Fitting an antibody Fv to an Emticicia F5/8 type C domain

How should an antibody grip a surface that mixes oily, polar and charged groups? This site, on an F5/8 type C domain-containing protein from an unclassified Emticicia, set tyrosines and an isoleucine among arginines, a lysine and small polar residues. Covering such a surface buries nonpolar carbon, but also takes water from groups that then need new partners. All structures and effects on binding described here were computed, not measured.

The target sequence: MKKLLTTITFLVISIGAMAQAKLKPTPTTGLLTNASYAYASVYAPIKSTGFSPTAVTIQLNLAKGTGTPAGYASIQGSVDGISYEKIGTDSVAISNTTTQLKIWKLTTHAYPWYRVRLIGSGTQSTAFNAWIHVN

The starting Fv: VH: QVQLQQSGAELVKPGASVKISCKASGYTFTDYNINWVKQRPGKGLEWIGQIYPYDGKTNYNGKFKGKATLTADKSSSTAYMQFSSLTSEDSAVYFCARMINGKSFGLDYWGQGTTLTVSS VL: DIQMTQTTSSLSASLGDRVSISCRASQDIDKMLNWYQQKPDGTVKLLIHYADKLQSGVPSRFSGSGFGTDYSLTITNLEQEDIATYFCQQYYDLPWTFGAGTKLEIK

Folding the sequences together gives this model.
């Protein structure tokens, strides 16, 4: 059952069951480095049978590998999966800490595509992982 | 007092190569990226690329990939930009600049510029 | 590539004036914008980073503002030393790009 939900991470659950999916990293290493741009992306379209999900939660975990991590992270949405715009004004500065957690809670599910956009500065090898949950 | 001292003006023929130096002082050279910027009269500023002296990693503007090569020598605290196959379009002032090591990529200290003239 | 547009190529003002220099991005750049001053002798100085953060050592008469696609640099109490060309630059995405510059002259 969990593997089925993971396999269909981009589908709306019509019976009210919660859907969770891990976002796909770019680069595939899932590592944020100095002067680099990284992403974690997902296709999460909605199919409704009279009830639509009204909330989206996106979680970002950062785990320091080396150096002194710095940079920014924000979430973006897109209709076509190519042109993205920032969702809201809530961003996180990347901290020089062993781990860091950010959760974005959205009151609407407005896009079929979501991503976390990360900009790395300072010497680092920071593991980034992100998840989406659609209610 | 952070300082970036660039090598002197260059006059070269089309098809030649040139190597411009940027010597850093007053800070830990390996802690900051060095960026290179081209300025032609009336054309504004163009970002060429950057190098991280710590590990030699580079990023290039695709327009300059294959044209410019960025290197750094940690022992002399010097960054280099080498151009190949020069044309008159490469005549410009070239700057090196240090990038802020923080949440922005501001270029906080600039060299004095190196004038390159490519004449046929 | 993200195009940065400074529609005013030159600007004349008097000592003591307030002036604003505009910069427009071809897409939302999320305040990832810097402002530079290039003096007539060619020396370049960072004034503002992240749209509105004043660089250390820059006089407080300089300020930046904006969000989305529209940004501005404001100079108050214009001084003779402010004769320069002012460039905006985005770092939202590679390649990093600059505006064409706005030359400020004192009349």
């Amino acid at each position: 059952m969990k593997k089925l939900l993971t396999t269909i991470t981009f589908l709306v659950i019509s019976i009210g069951a919660m859907a969770q999916a891990k976002l796909k990293p770019t680069p595939t290493t899932g590592l944020l480095t100095n002067a680099s741009y990284a992403y974690a992306s997902v296709y999460a379209p909605i199919k409704s049978t009279g009830f639509s999900p009204t909330a989206v939660t996106i979680q970002l975990n950062l785990a320091k590998g080396t150096g002194t991590p710095a940079g920014y992270a924000s979430i973006q949405g897109s209709v076509d999966g190519i042109s993205y715009e920032k969702i809201g004004t809530d961003s996180v500065a990347i901290s020089n800490t062993t781990t860091q957690l950010k959760i974005w809670k959205l009151t609407t599910h407005a896009y079929p595509w979501y991503r976390v956009r990360l900009i790395g500065s300072g010497t680092q090898s920071t593991a980034f992982n992100a998840w989406i949950h659609v209610n | 007092q952070v300082q970036l001292q660039q090598s002197g003006a260059e006059l070269v023929k089309p098809g030649a190569s040139v190597k411009i130096s940027c010597k850093a002082s007053g800070y830990t050279f390996t802690d900051y990226n060095i960026n290179w910027v081209k300025q032609r009269p009336g054309k504004g500023l163009e970002w060429i690329g950057q190098i991280y002296p710590y590990d030699g990693k580079t990023n290039y503007n695709g327009k300059f990939k294959g044209k410019a090569t960025l290197t750094a020598d940690k022992s002399s605290s010097t960054a280099y930009m080498q151009f190949s196959s020069l044309t008159s379009e490469d005549s410009a002032v070239y700057f090196c600049a240090r990038m802020i090591n923080g949440k922005s990529f501001g270029l906080d200290y600039w060299g004095q510029g190196t004038t390159l003239t490519v004449s046929s | 590539d993200i195009q940065m547009t400074q529609t005013t190529s030159s600007l004349s003002a008097s000592l003591g004036d307030r002036v604003s220099i505009s910069c427009r991005a071809s897409q939302d750049i999320d305040k990832m914008l810097n402002w530079y001053q290039q003096k007539p002798d060619g020396t370049v100085k960072l004034l503002i980073h992240y749209a509105d953060k004043l660089q250390s050592g820059v006089p407080s008469r300089f300020s930046g503002s904006g969000f989305g696609t529209d940004y501005s640099l404001t100079i108050t109490n214009l001084e003779q030393e402010d004769i320069a060309t002012y460039f905006c630059q985005q770092y939202y995405d590679l390649p990093w790009t600059f505006g064409a510059g706005t030359k400020l002259e004192i009349k």

Binder residues carry the label VH or VL and are numbered sequentially along each chain; unlabelled residues belong to the target. Each variant was built from, and compared with, the best design so far, the incumbent.

Variant 1. VH N33Y replaced a hydrogen-bond partner of N34, while VL M32D and VL L94F changed residues resting on I119 and Y37, respectively. The combination underperformed in silico. The aspartate bonded to Y72 and R117, the phenylalanine stayed against Y37, and the tyrosine lay on N34 and A35. Losing the original hydrogen bond or the I119 contact may have outweighed these additions.

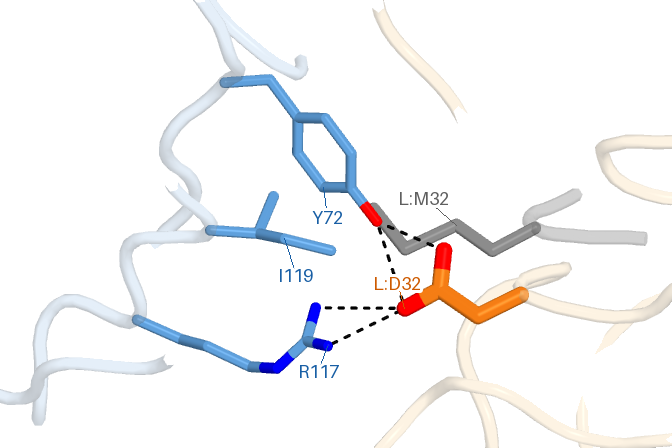
VL M32D near Y72, R117 and I119, with the old side chain gray, the new one orange and target residues blue. Only one of the repeated predictions is pictured each time, with dashes for its possible hydrogen bonds; only those that persist from model to model count as bonds in the text.

Variant 2. VL Y92L, VL D93E and VL L94R rewrote part of CDR-L3. The tyrosine had bonded to Q76 and leaned on R117, the aspartate had grazed the surface, and the leucine had met Y37. The calculation was essentially indifferent, so the incumbent stayed. VL L92 kept the R117 contacts but lost Q76, while VL R94 bonded to the A35 backbone, perhaps in compensation.

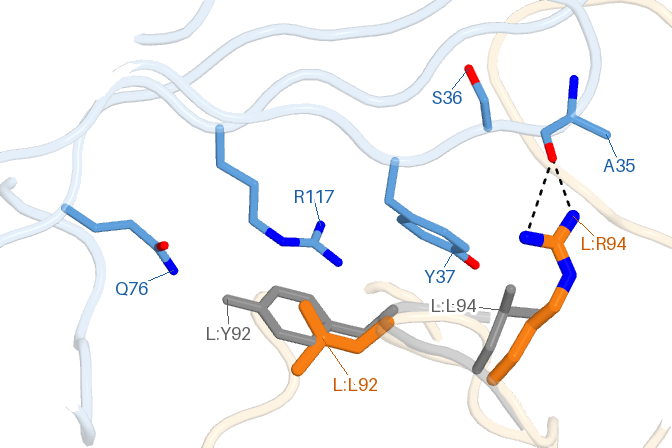
VL Y92L and VL L94R with A35, S36, Y37, Q76 and R117.

Variant 3. VH G102M, VL Y91V and VL Y92H altered residues whose backbones hydrogen-bonded to S121, Y37 and R117, respectively. The predicted loss was large, and the Fv could not be placed reliably. Replacing a glycine or adding a branched valine may have distorted the loops, but no single mutation could be blamed.

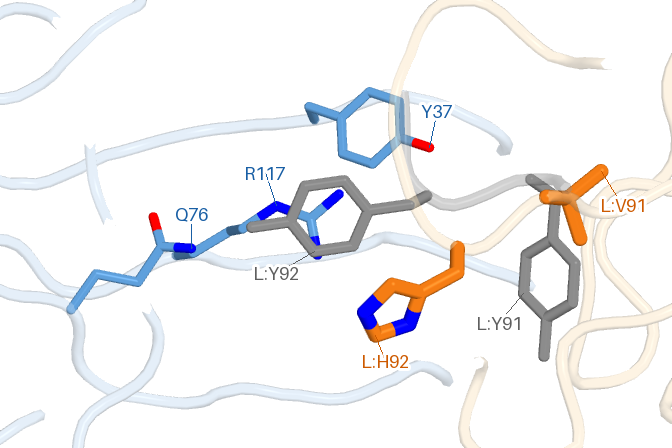
VL Y92H and VL Y91V beside Y37, Q76 and R117.

Variant 4. VH Y52S removed a ring touching N34 and T123, VL Y92F deleted the hydroxyl available to Q76, and VL D93T changed a marginal contact. The calculation strongly disfavored the set. No dependable complex emerged; giving up hydrogen bonds from both chains at once was one possible cause.

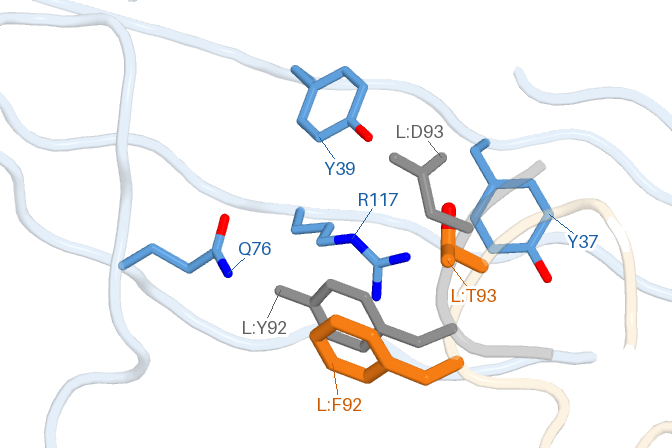
VL Y92F and VL D93T with Y37, Y39, Q76 and R117.

Variant 5. VH K103P exchanged a CDR-H3 lysine that lay against Y72. It outperformed the starting design in silico and became the incumbent. Proline touched the same ring, so the contacts alone offered little explanation. Its restricted backbone may have held the loop in a suitable shape.

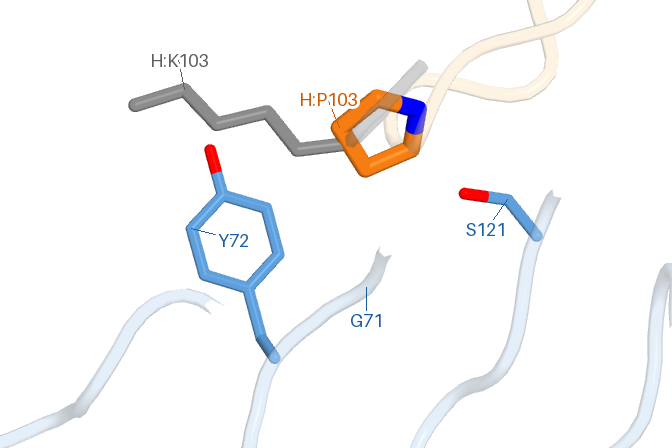
VH K103P beside G71, Y72 and S121.

Variant 6. VL D30N turned the CDR-L1 aspartate salt-bridged to K86 into an amide. This was computed to be highly unfavorable, and the binding geometry became uncertain. Because asparagine is nearly the same size, the missing negative charge was the likely reason.

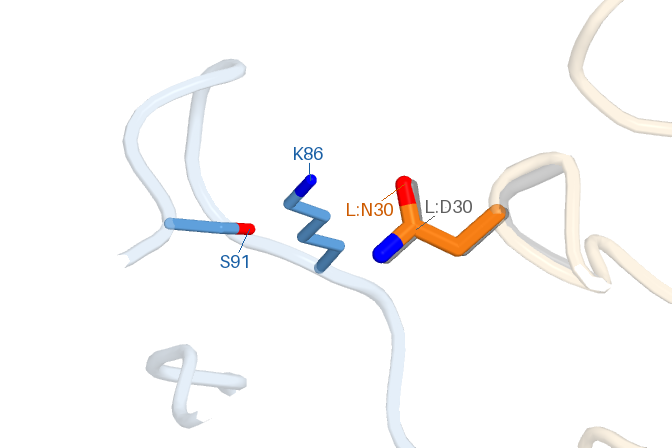
VL D30N near K86 and S91, with the variant laid onto the earlier design's pose.

Variant 7. VL M32E replaced the methionine on I119, alongside VL A51T, at a position with no steady target contact, and VL D93M, at the fringe. The calculation favored the trio, and all were carried forward. The glutamate hydrogen-bonded to Y72 and formed a salt bridge with R117, while VH P103 gained contact with S121. Pairing the arginine plausibly helped, although the mutations' contributions were not separated.

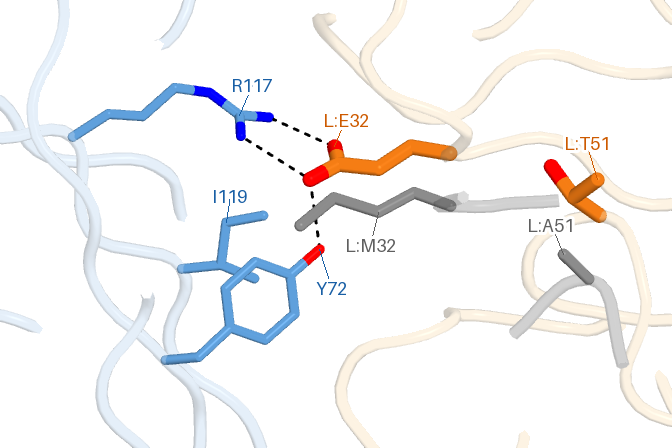
VL M32E and VL A51T with Y72, R117 and I119.

Variant 8. VH Y52N and VH Y54G removed the CDR-H2 rings covering N34 and T123, and VL L94F enlarged the leucine on Y37. The result was a predicted loss. The phenylalanine still met Y37, but the asparagine only brushed N34 and the glycine made no lasting contact. The smaller residues probably left these target loops poorly covered.

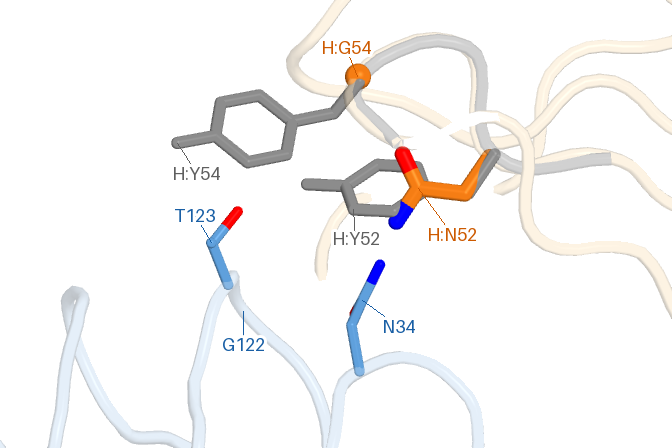
VH Y52N and VH Y54G near N34, G122 and T123.

Variant 9. VL D30W put a bulky aromatic in place of the acid paired with K86. It underperformed by a wide margin in silico. Tryptophan still lay against the lysine, but the salt bridge vanished, as did VH contacts with T123 and G71. Bulk apparently could not substitute for charge.

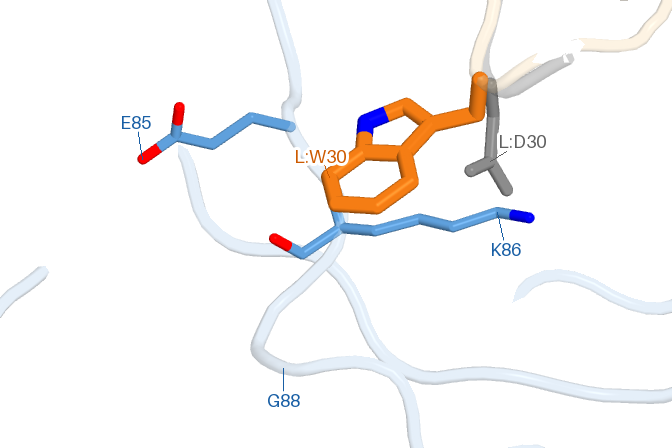
VL D30W beside E85, K86 and G88.

Variant 10. VH N101H changed a partner of the G122 backbone, VL D30E lengthened the acid facing K86, and VL Y91M altered a residue whose backbone bonded to Y37. Together they were heavily disfavored by the calculation, which settled on no trustworthy arrangement. Keeping the charge was not enough here; either its reach or the other mutations may have been responsible.

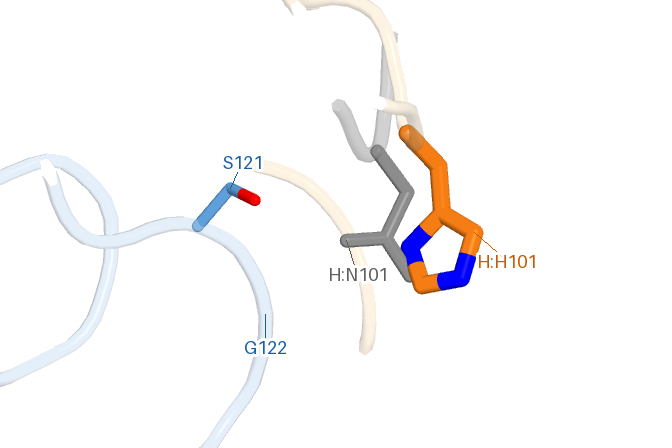
VH N101H near S121 and G122, with the variant laid onto the earlier design's pose.

Variant 11. VH P103Y replaced the proline nestled against G71, Y72 and S121, VL E32D shortened the acid engaging Y72 and R117, and VL M93D reverted a residue skimming Y37. The combination was computed to be unfavorable. Yet VL D32 kept both partners, the tyrosine touched G71, Y72 and A93, and VH G102 gained backbone hydrogen bonds. The contacts did not explain the result; lost loop rigidity was one possibility.

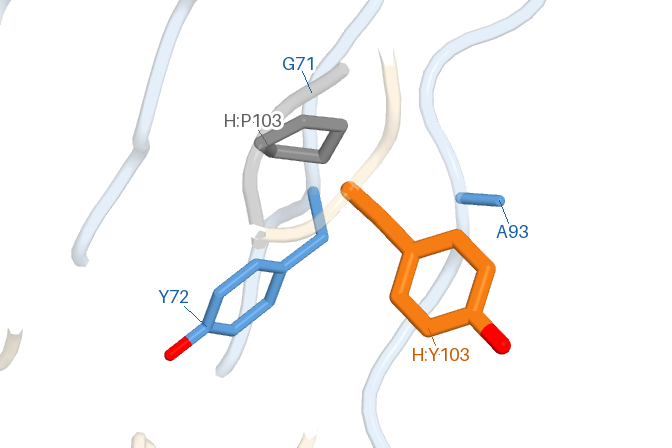
VH P103Y with G71, Y72 and A93, the old binder laid onto the new pose.

Variant 12. VL L94F, this time alone, changed the leucine resting on Y37. It brought a predicted gain and joined the incumbent. Phenylalanine kept the same partner, probably offering the tyrosine a broader, aromatic surface. This suggested that its companions had caused the losses in variants 1 and 8, though the backgrounds differed.

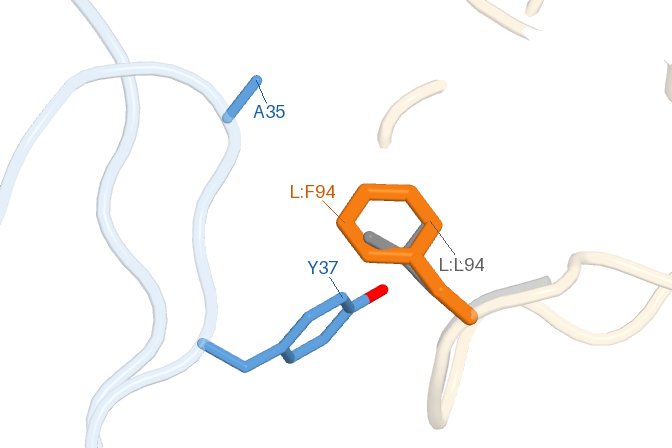
VL L94F beside A35 and Y37.

Variant 13. VL E32V swapped the glutamate bonded to Y72 and R117 for a small hydrophobic residue. A large predicted loss followed, leaving no reliable model of the complex. Valine's side chain can make neither polar interaction, and it probably lacked the reach of the original methionine too.

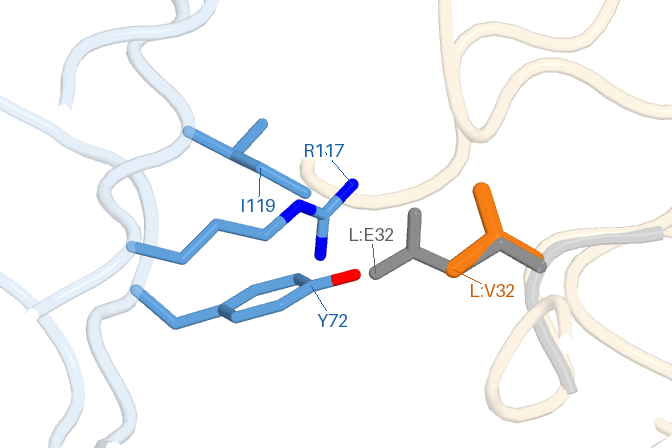
VL E32V near Y72, R117 and I119, with the variant laid onto the earlier design's pose.

Variant 14. VH Y52I replaced the tyrosine contacting N34 and T123, VL D28S an aspartate grazing E85, and VL Y92W the tyrosine engaging Q76 and R117. In silico, this variant greatly underperformed. Isoleucine scarcely reached N34, serine had no steady partner, and tryptophan touched both neighbors without bonding to Q76. Hydrogen bonds to T123 and T33 also disappeared, and added packing apparently could not repay those polar losses.

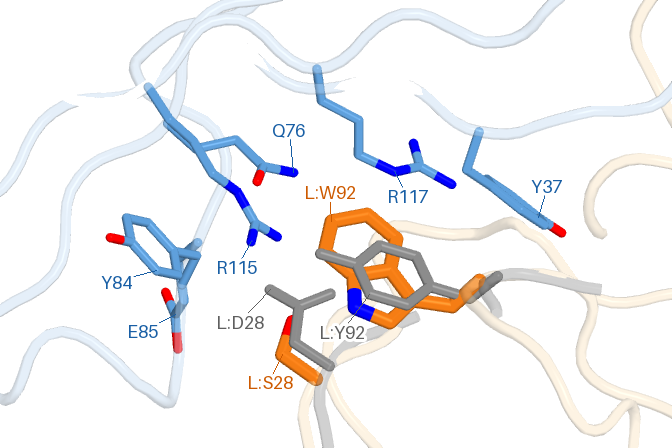
VL Y92W and VL D28S among Y37, Q76, Y84, E85, R115 and R117.

Variant 15. VL Y91Q changed the tyrosine that bonded to Y37 through its backbone. The calculation disfavored it. That bond survived, but VH K57 lost T33 and VH P103 lost S121. The ring may therefore have acted indirectly, supporting the arrangement of the two chains.

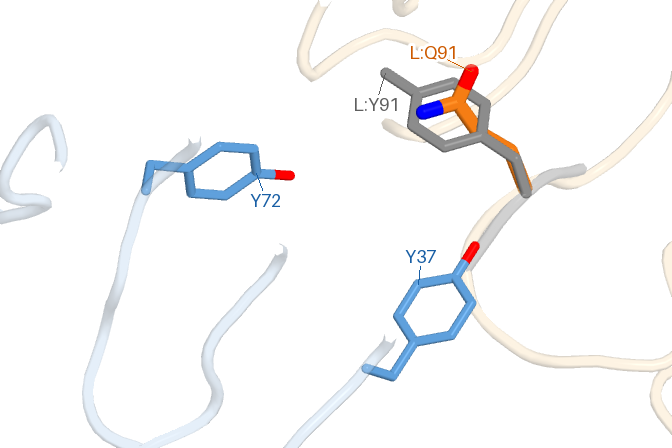
VL Y91Q with Y37 and Y72.

The best design overall was variant 12, carrying VH K103P with VL M32E, VL A51T, VL D93M and VL L94F. It showed a large predicted gain over the start, and its interface was modelled with confidence.

Its sequence: VH: QVQLQQSGAELVKPGASVKISCKASGYTFTDYNINWVKQRPGKGLEWIGQIYPYDGKTNYNGKFKGKATLTADKSSSTAYMQFSSLTSEDSAVYFCARMINGPSFGLDYWGQGTTLTVSS VL: DIQMTQTTSSLSASLGDRVSISCRASQDIDKELNWYQQKPDGTVKLLIHYTDKLQSGVPSRFSGSGFGTDYSLTITNLEQEDIATYFCQQYYMFPWTFGAGTKLEIK

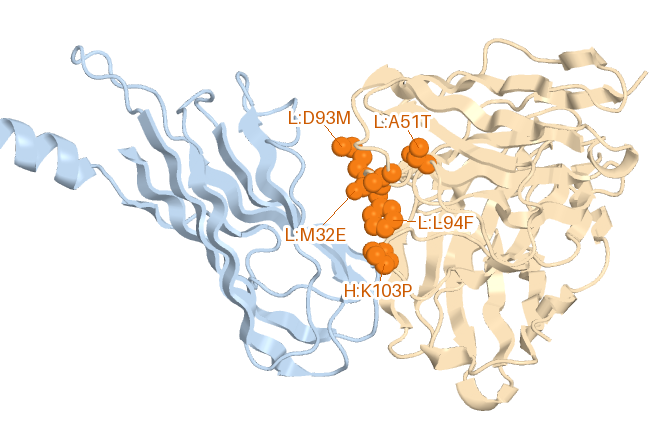
The whole final complex, with the target pale blue, the binder pale orange and side chains that differ from the start as orange spheres.

So what did this target want? The predictions favored acids in CDR-L1: glutamate at VL 32 for Y72 and R117, and aspartate at VL 30 beside K86, although the final model showed that pair touching without a salt bridge. They favored aromatics in CDR-L3, with VL Y91, VL F94 and VL W96 around Y37, and VL Y92 at Q76 and R117, where leucine was tolerated in one combination. The preferred VH placed proline at VH 103 against Y72, VH F105 across A35, Y37 and I119, and tyrosines at VH 52 and VH 54 over N34 and T123. The predictions argued against neutralizing either acid, stripping the rings from CDR-H2 or VL 91, or trading hydrogen bonds for bulk.